# Fitting a helical minibinder to YtxJ

How can one small protein cover greasy side chains while satisfying the polar groups right beside them? That was the problem posed by this site on the bacillithiol system redox-active protein YtxJ from Bacteroidota. A helix and neighbouring loops presented isoleucine, valine and methionine among serines, an asparagine, a histidine and several positive charges.

The structures and binding effects described here were all model predictions, and experiments might show something different.

Target sequence, possibly one domain of the protein: MWSYTTDVDISSINSEAKPVVIIKHSNRCSISSVALNRLLESQAELDQSAHVILIDVVANRSNSLLLASHLGVDHESPQVIVLKNNEVVYVASHMGIKPSIILSYL

Starting minibinder, 89 residues: SEEERRAEAEAMVENMIRGLRRELGKALPRSFPEALEDAREYAPAFVKLLAQKGLVDPALAADLARRLREALEEIRREYIEKHGEDPNQ

In silico complex, binder last:
Amino acid sequence: MWSYTTDVDISSINSEAKPVVIIKHSNRCSISSVALNRLLESQAELDQSAHVILIDVVANRSNSLLLASHLGVDHESPQVIVLKNNEVVYVASHMGIKPSIILSYL
Amino acid sequence: SEEERRAEAEAMVENMIRGLRRELGKALPRSFPEALEDAREYAPAFVKLLAQKGLVDPALAADLARRLREALEEIRREYIEKHGEDPNQ
């Protein structure tokens, strides 16, 4: 299980050496719970290929919105954002979050 | 207790259906078939999650899976009715 990151410094996110997978999650939403559970079933593969950042969007709303602004990606929850070489290369939200597709971008 | 576990499962199902209706309702007509198919994958995944939480036995799981499929079919029908053929074509 990934630990929640509540104090993410957006400027410190660096995907040059290794891809970064940002997971925006809400524990108030059944769709988000399913999405996270599906991702956790692939945790070993994800952790091998990327640095995973799990954000609780309820507890960390201002940082979640700031991240959306900085990346140019409209905020959604649940949402997965894949970064490579400090660029957004893939975004999936809601029922579109599929571990196999995310892994294919790593 | 059994009553508490069932109440929790029911609340999560209602939340799931509400969320599916909201997200599928936002889909553009061109995107709706794919969005619906993605949502159909979520139904068994959701029942699996409820089982992992210890909230359902096999009978309740089957019933909830059926309810989710029925809800998705209802959402599909509502969407088609709203975005169906333009009668003035």

The binder met the target with its first two helices. A script chose the mutations, building each mutant from the running best.

## M16F

Binder M16, in helix 1, lay against target S30, I31 and V34. Given M16F, the mutant was expected to bind better than the starting design, and it became the running best.

F16 touched target S30 and I31 but not V34, and binder L24 lost contact with target M95. A rigid aromatic ring may have filled the space better than flexible methionine, though the contacts alone did not explain the gain.

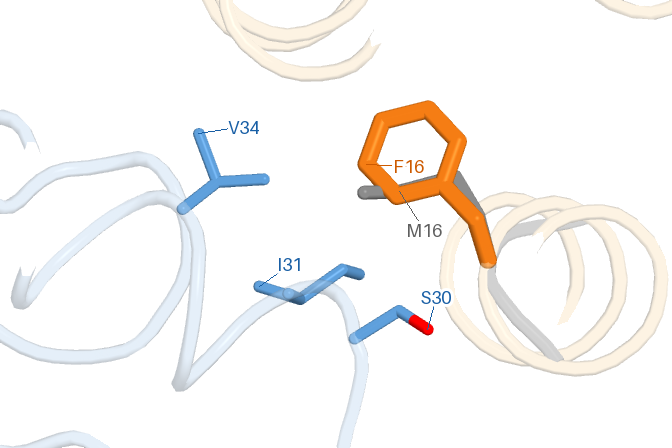
M16F with target S30, I31 and V34, showing the old side chain in gray, the new one in orange and target residues in blue. These views use one predicted model apiece and draw its polar contacts as dashes; the text follows the consensus of the predictions, so the two can differ.

## N15T + G19F + E23S

In helix 1, binder N15 hydrogen-bonded to target S30 and the backbone of R28 and S30. Binder G19 grazed target I31, and binder E23 rested on target H94 and M95. According to the model, N15T + G19F + E23S probably impaired binding severely, and the mutant was dropped.

F19 reached target I31 and M95, but T15 made no lasting contact and S23 only brushed M95. Binder M12 also lost its backbone hydrogen bond to target S30. The added packing apparently could not repay these losses.

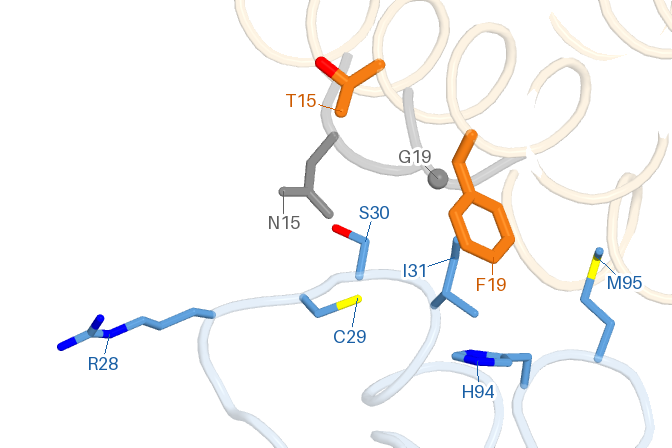
N15T and G19F with target R28, C29, S30, I31, H94 and M95.

## E74R

Binder E74 sat in helix 3, without a stable target contact. Predicted binding after E74R was weaker, so glutamate stayed.

R74 did not engage the target either, yet binder M12 and N15 lost hydrogen bonds to target S30. The charge reversal may have acted indirectly, by a route the contacts did not reveal.

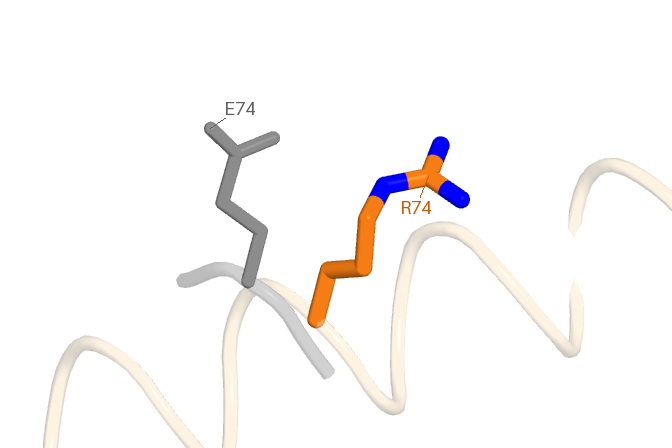
E74R, with no target residue close enough to draw.

## L20E + E23L + Y42W

Binder L20 and E23 both touched target M95, with E23 also meeting target H94. Binder Y42, in helix 2, spanned target I31, V34, A35, R38 and M95 and hydrogen-bonded to the backbone of I97. The binder with L20E + E23L + Y42W was predicted to underperform the running best by a wide margin and was discarded.

The model could not place it reliably. A charge beside the target's methionine and a larger ring lacking tyrosine's hydroxyl were both plausible liabilities, but their effects could not be separated.

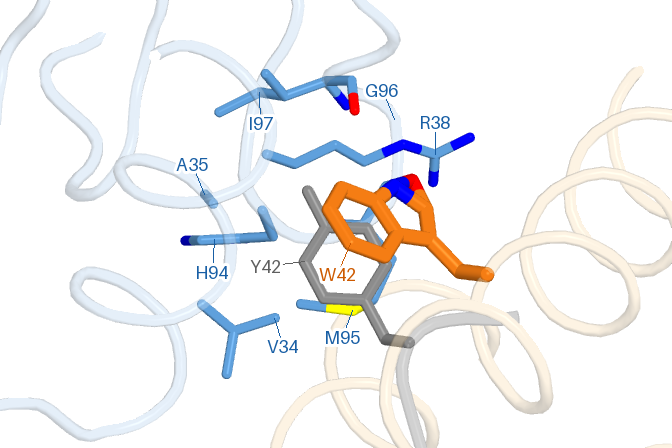
Y42W with target V34, A35, R38 and H94 through I97.

## R22L + E41L + F46Y

Binder R22 skimmed target C29, binder E41 formed salt bridges with target R38 and K98, and binder F46 leaned on target V34. For R22L + E41L + F46Y, the model expected binding to fall sharply, and the running best stood.

Neither leucine held on to the target, while Y46 touched target S30 and V34. Binder L24 and E34 picked up target M95 and K98, respectively, but binder M12 and N15 lost hydrogen bonds to S30. The missing salt bridges or crowding by the new hydroxyl could have contributed.

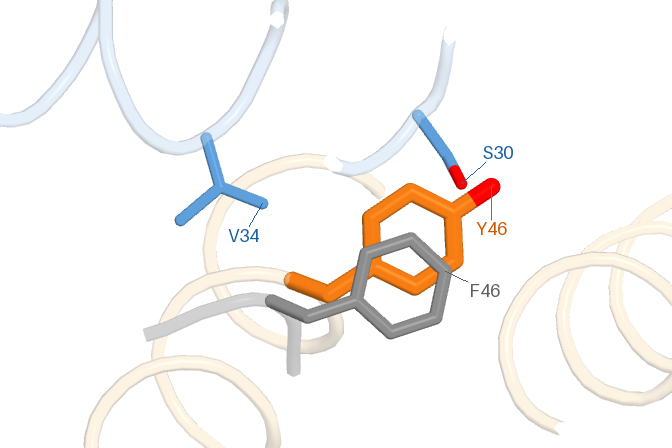
F46Y with target S30 and V34.

## E23Y + F46W + K48I

Binder E23 lay on target H94 and M95, binder F46 met target V34, and binder K48 formed a salt bridge with the target's own E41. Given E23Y + F46W + K48I, binding was expected to fall far short of the running best, so none was kept.

No trustworthy arrangement of the complex emerged. Two bulkier side chains may have crowded the interface just as a charge pair was removed.

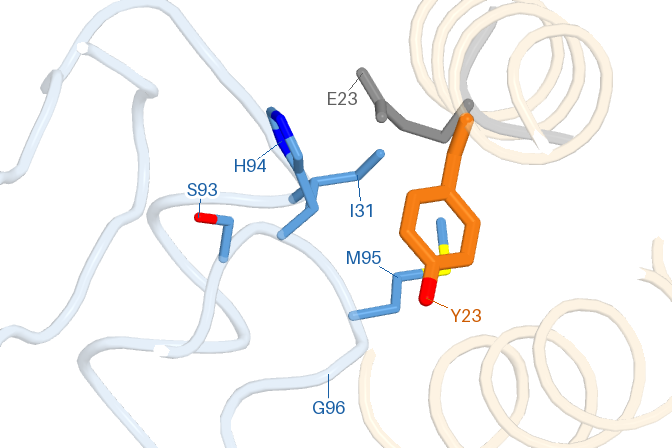
E23Y with target I31 and S93 through G96.

## G25R

Binder G25, in helix 1, had no persistent target contact. G25R probably made little difference to computed binding and was not carried forward.

Arginine found no partner on the target either, suggesting that this position lay outside the binding face.

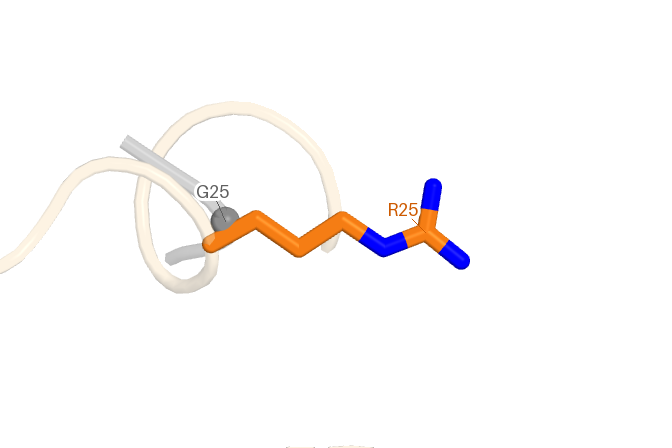
G25R, with no target residue within drawing range.

## L28R

Binder L28 occupied a loop and did not engage the target. Modelled binding after L28R was about the same, and leucine was retained.

The new arginine also stayed clear of the target, which likely explained the tolerance.

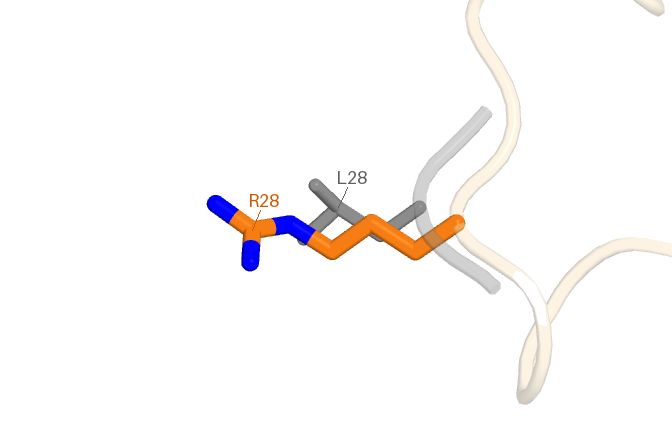
Binder mutation L28R, with no target residue near enough to show.

## E23Q + P44V + Q52K

Binder E23 rested against target H94 and M95. In helix 2, binder P44 had no regular target partner, and binder Q52 hydrogen-bonded to target N37. The binder with E23Q + P44V + Q52K was predicted to outbind the running best, and all three mutations were carried forward alongside M16F.

Q23 preserved the packing and added a hydrogen bond to target H94, K52 kept the bond to target N37, and V44 stayed off the interface. Binder L24 regained target M95 as binder A39 left it, and the salt bridges from binder E41 to target K98 and binder K48 to target E41 disappeared. The neutral amide may have suited histidine, and removing proline may have steadied helix 2, but no mutation could take the credit alone.

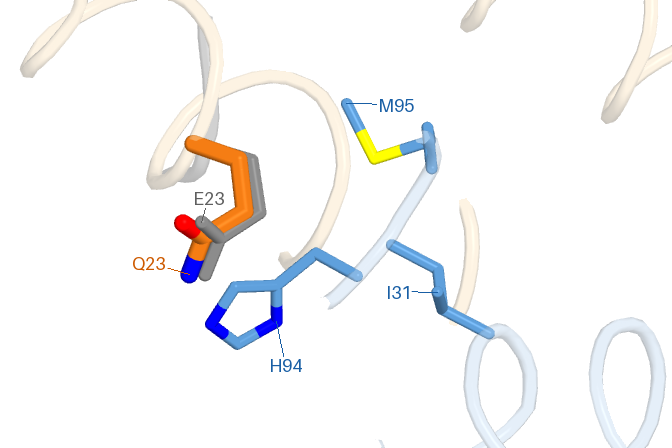
E23Q with target I31, H94 and M95.

## M12R + G19H + L28R

Binder M12 made a backbone hydrogen bond to target S30, binder G19 lightly touched target I31, and binder L28 was off the interface. For M12R + G19H + L28R, the model expected binding to fall, and the mutant was set aside.

R12 merely grazed target S30, and H19 pressed against target C29 and I31. Binder N15 lost its hydrogen bonds to target R28 and S30. Since L28R alone had been neutral earlier, the helix 1 mutations were the likelier cause.

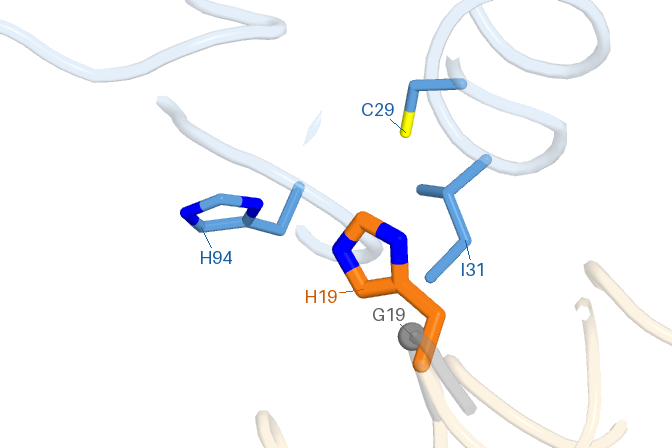
G19H with target C29, I31 and H94.

## Y42I

Binder Y42 bridged the target's helix (I31, V34, A35 and R38) and loop, where it touched M95 and hydrogen-bonded to the I97 backbone. Given Y42I, the mutant was expected to bind less well than the running best, so tyrosine remained.

I42 reached only target V34 and M95. Binder A39 returned to M95, and binder E41 switched from target R38 to K98. Hydrophobicity alone seemed insufficient, since isoleucine offered neither the ring's breadth nor its hydroxyl.

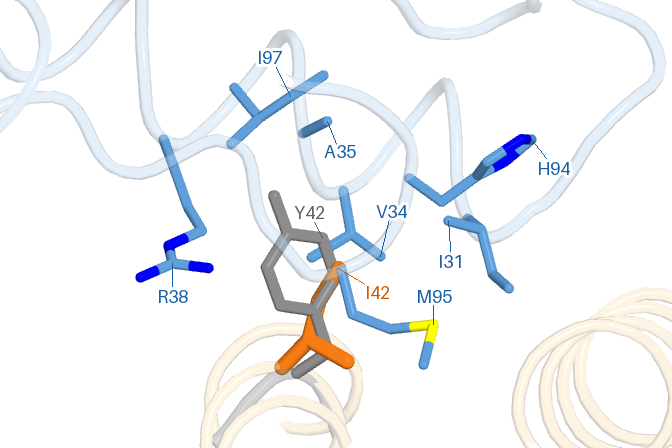
Y42I with target I31, V34, A35, R38, H94, M95 and I97.

## D38N

Binder D38, in helix 2, touched target M95 and formed a salt bridge with target K98. In the model, D38N probably left binding about unchanged, and it was not adopted.

N38 kept the packing and hydrogen-bonded to the same lysine. A neutral group of similar shape apparently served as well as the charge.

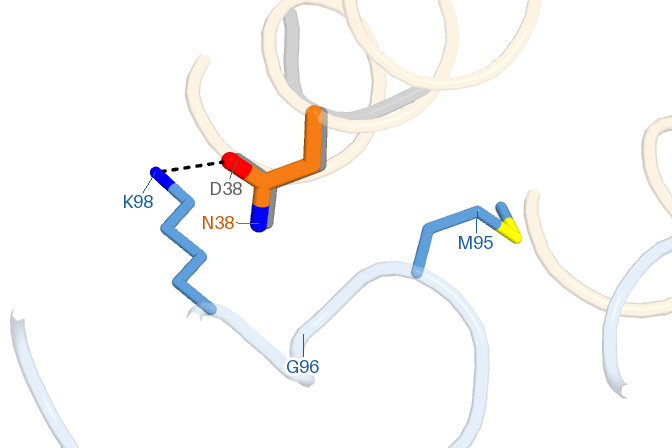
D38N with target M95, G96 and K98.

## G19H

Binder G19, lacking a side chain, made only glancing contact with target I31. Binding after G19H alone was predicted to be weaker, so glycine stayed.

H19 settled against target I31 and hydrogen-bonded to target H94. However, binder M12 lost its bond to target S30, and binder N15 lost those to the target backbone. Every mutant with a larger residue at position 19 showed similar losses, suggesting that bulk here displaced helix 1.

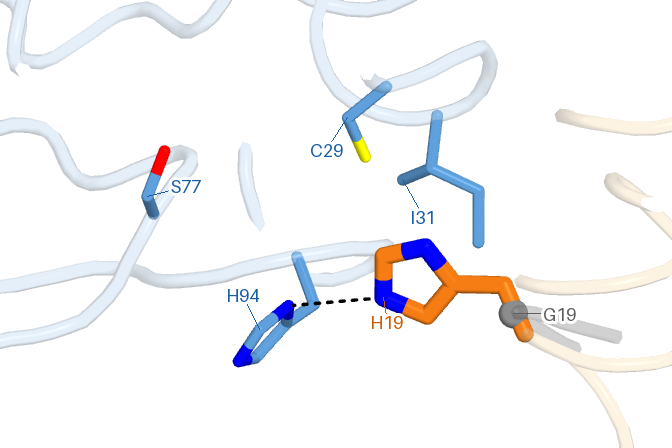
G19H with target C29, I31, S77 and H94.

## N15H + D38F + F46Q

Binder N15 hydrogen-bonded to target R28 and S30, binder D38 met target M95 and K98, and binder F46 covered target V34. The binder with N15H + D38F + F46Q greatly underperformed the running best in predicted binding and went no further.

Its position on the target was too uncertain to assign contacts. Each mutation plausibly spoiled a match, by altering hydrogen-bond geometry, removing a lysine's partner or setting a polar amide against valine.

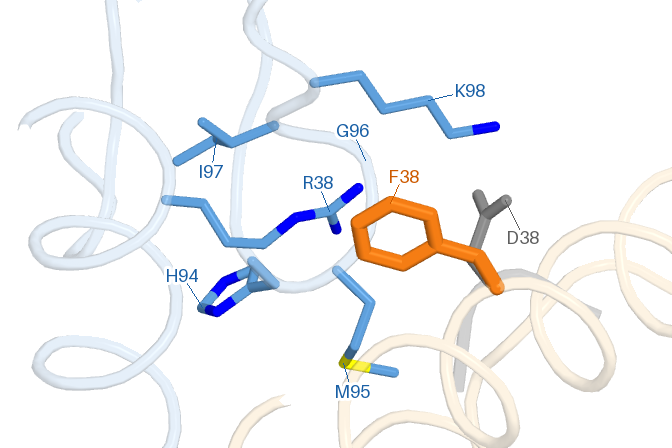
D38F, overlaid on the earlier design's pose, with target R38 and H94 through K98.

## L49S

Binder L49, in helix 2, nestled against target S33, V34 and N37. For L49S, the model expected binding to fall steeply, and leucine was kept.

S49 had no stable target contact, and binder M12 and N15 lost hydrogen bonds as well. Small, polar serine presumably left the target helix uncovered and loosened the fit of the neighbouring binder helix.

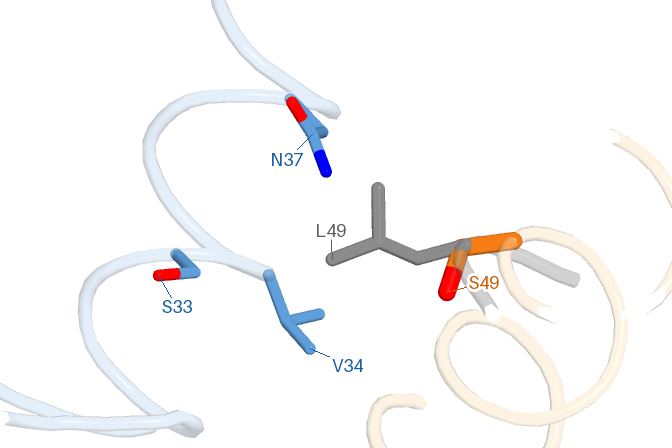
L49S with target S33, V34 and N37.

## L20V

Binder L20, in helix 1, lay against target M95. Given L20V, the mutant was expected to roughly equal the running best in binding, and it did not replace it.

V20 touched target I31 and M95. Binder A39 gained M95, while binder F16 lost a contact with target V34 that was present in the running best. The hydrophobic patch seemed able to repack around a smaller side chain.

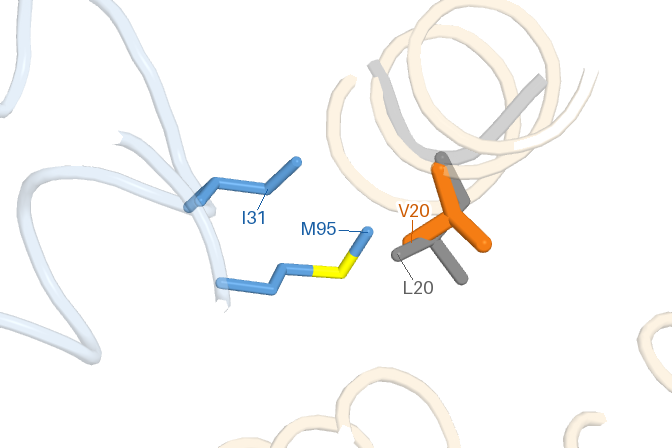
L20V with target I31 and M95.

## E41D

Binder E41 formed a salt bridge with target R38. E41D probably had little effect on predicted binding, and glutamate stayed.

The shorter D41 made no lasting contact, and binder F16 lost target V34, but binder E34 paired with target K98. Either that new bridge compensated or the original one contributed little.

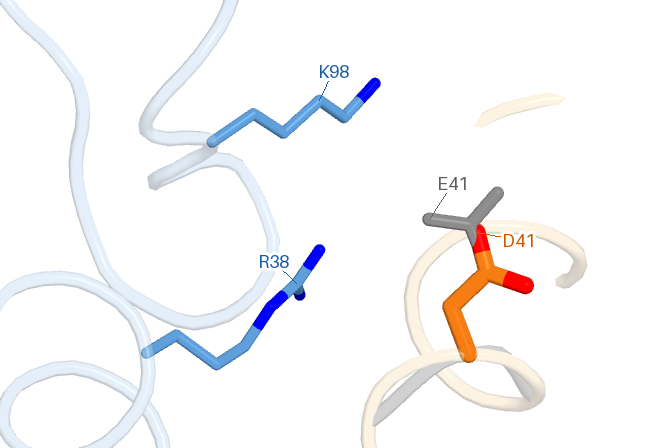
Binder mutation E41D with target R38 and K98.

## What YtxJ wants from a binder

The best design overall carried M16F + E23Q + P44V + Q52K. It had a confidently modelled interface and was predicted to bind far better than the start.

Final sequence: SEEERRAEAEAMVENFIRGLRRQLGKALPRSFPEALEDAREYAVAFVKLLAKKGLVDPALAADLARRLREALEEIRREYIEKHGEDPNQ

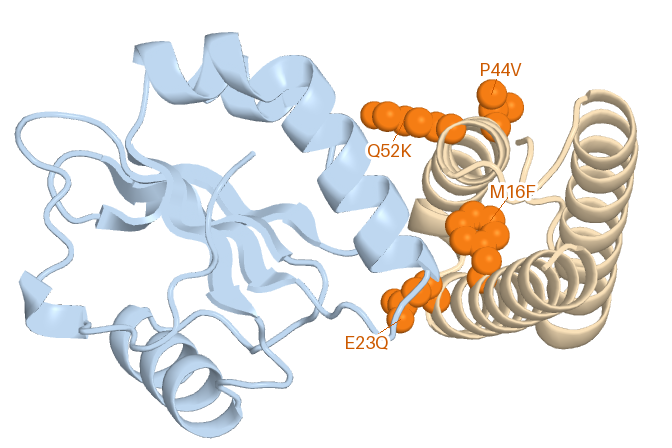
The final complex, with the target in pale blue, the binder in pale orange and side chains that differ from the start as orange spheres.

The predictions favored broad hydrophobic cover over target I31, V34 and M95. On the binder, that meant phenylalanine over methionine at 16, tyrosine over isoleucine at 42 and, especially, leucine over serine at 49. Position 20 accepted leucine or valine. F46 also belonged to this patch, although it was only replaced in combinations, all unfavorable.

Around that patch, they favored hydrogen bonds from binder N15 and the M12 backbone to the target's R28 to S30 stretch, with glycine at binder position 19 apparently leaving room for them. Binder Q23 against target H94, K52 against target N37 and V44 within helix 2 were favored as a set. The salt bridges from binder positions 38 and 41 looked negotiable under conservative changes.

The predictions argued against bulk at binder position 19, the smaller side chains tried at 42 and 49, and arginine at the remote position 74. New contacts never made up for losing the hydrogen bonds around target S30.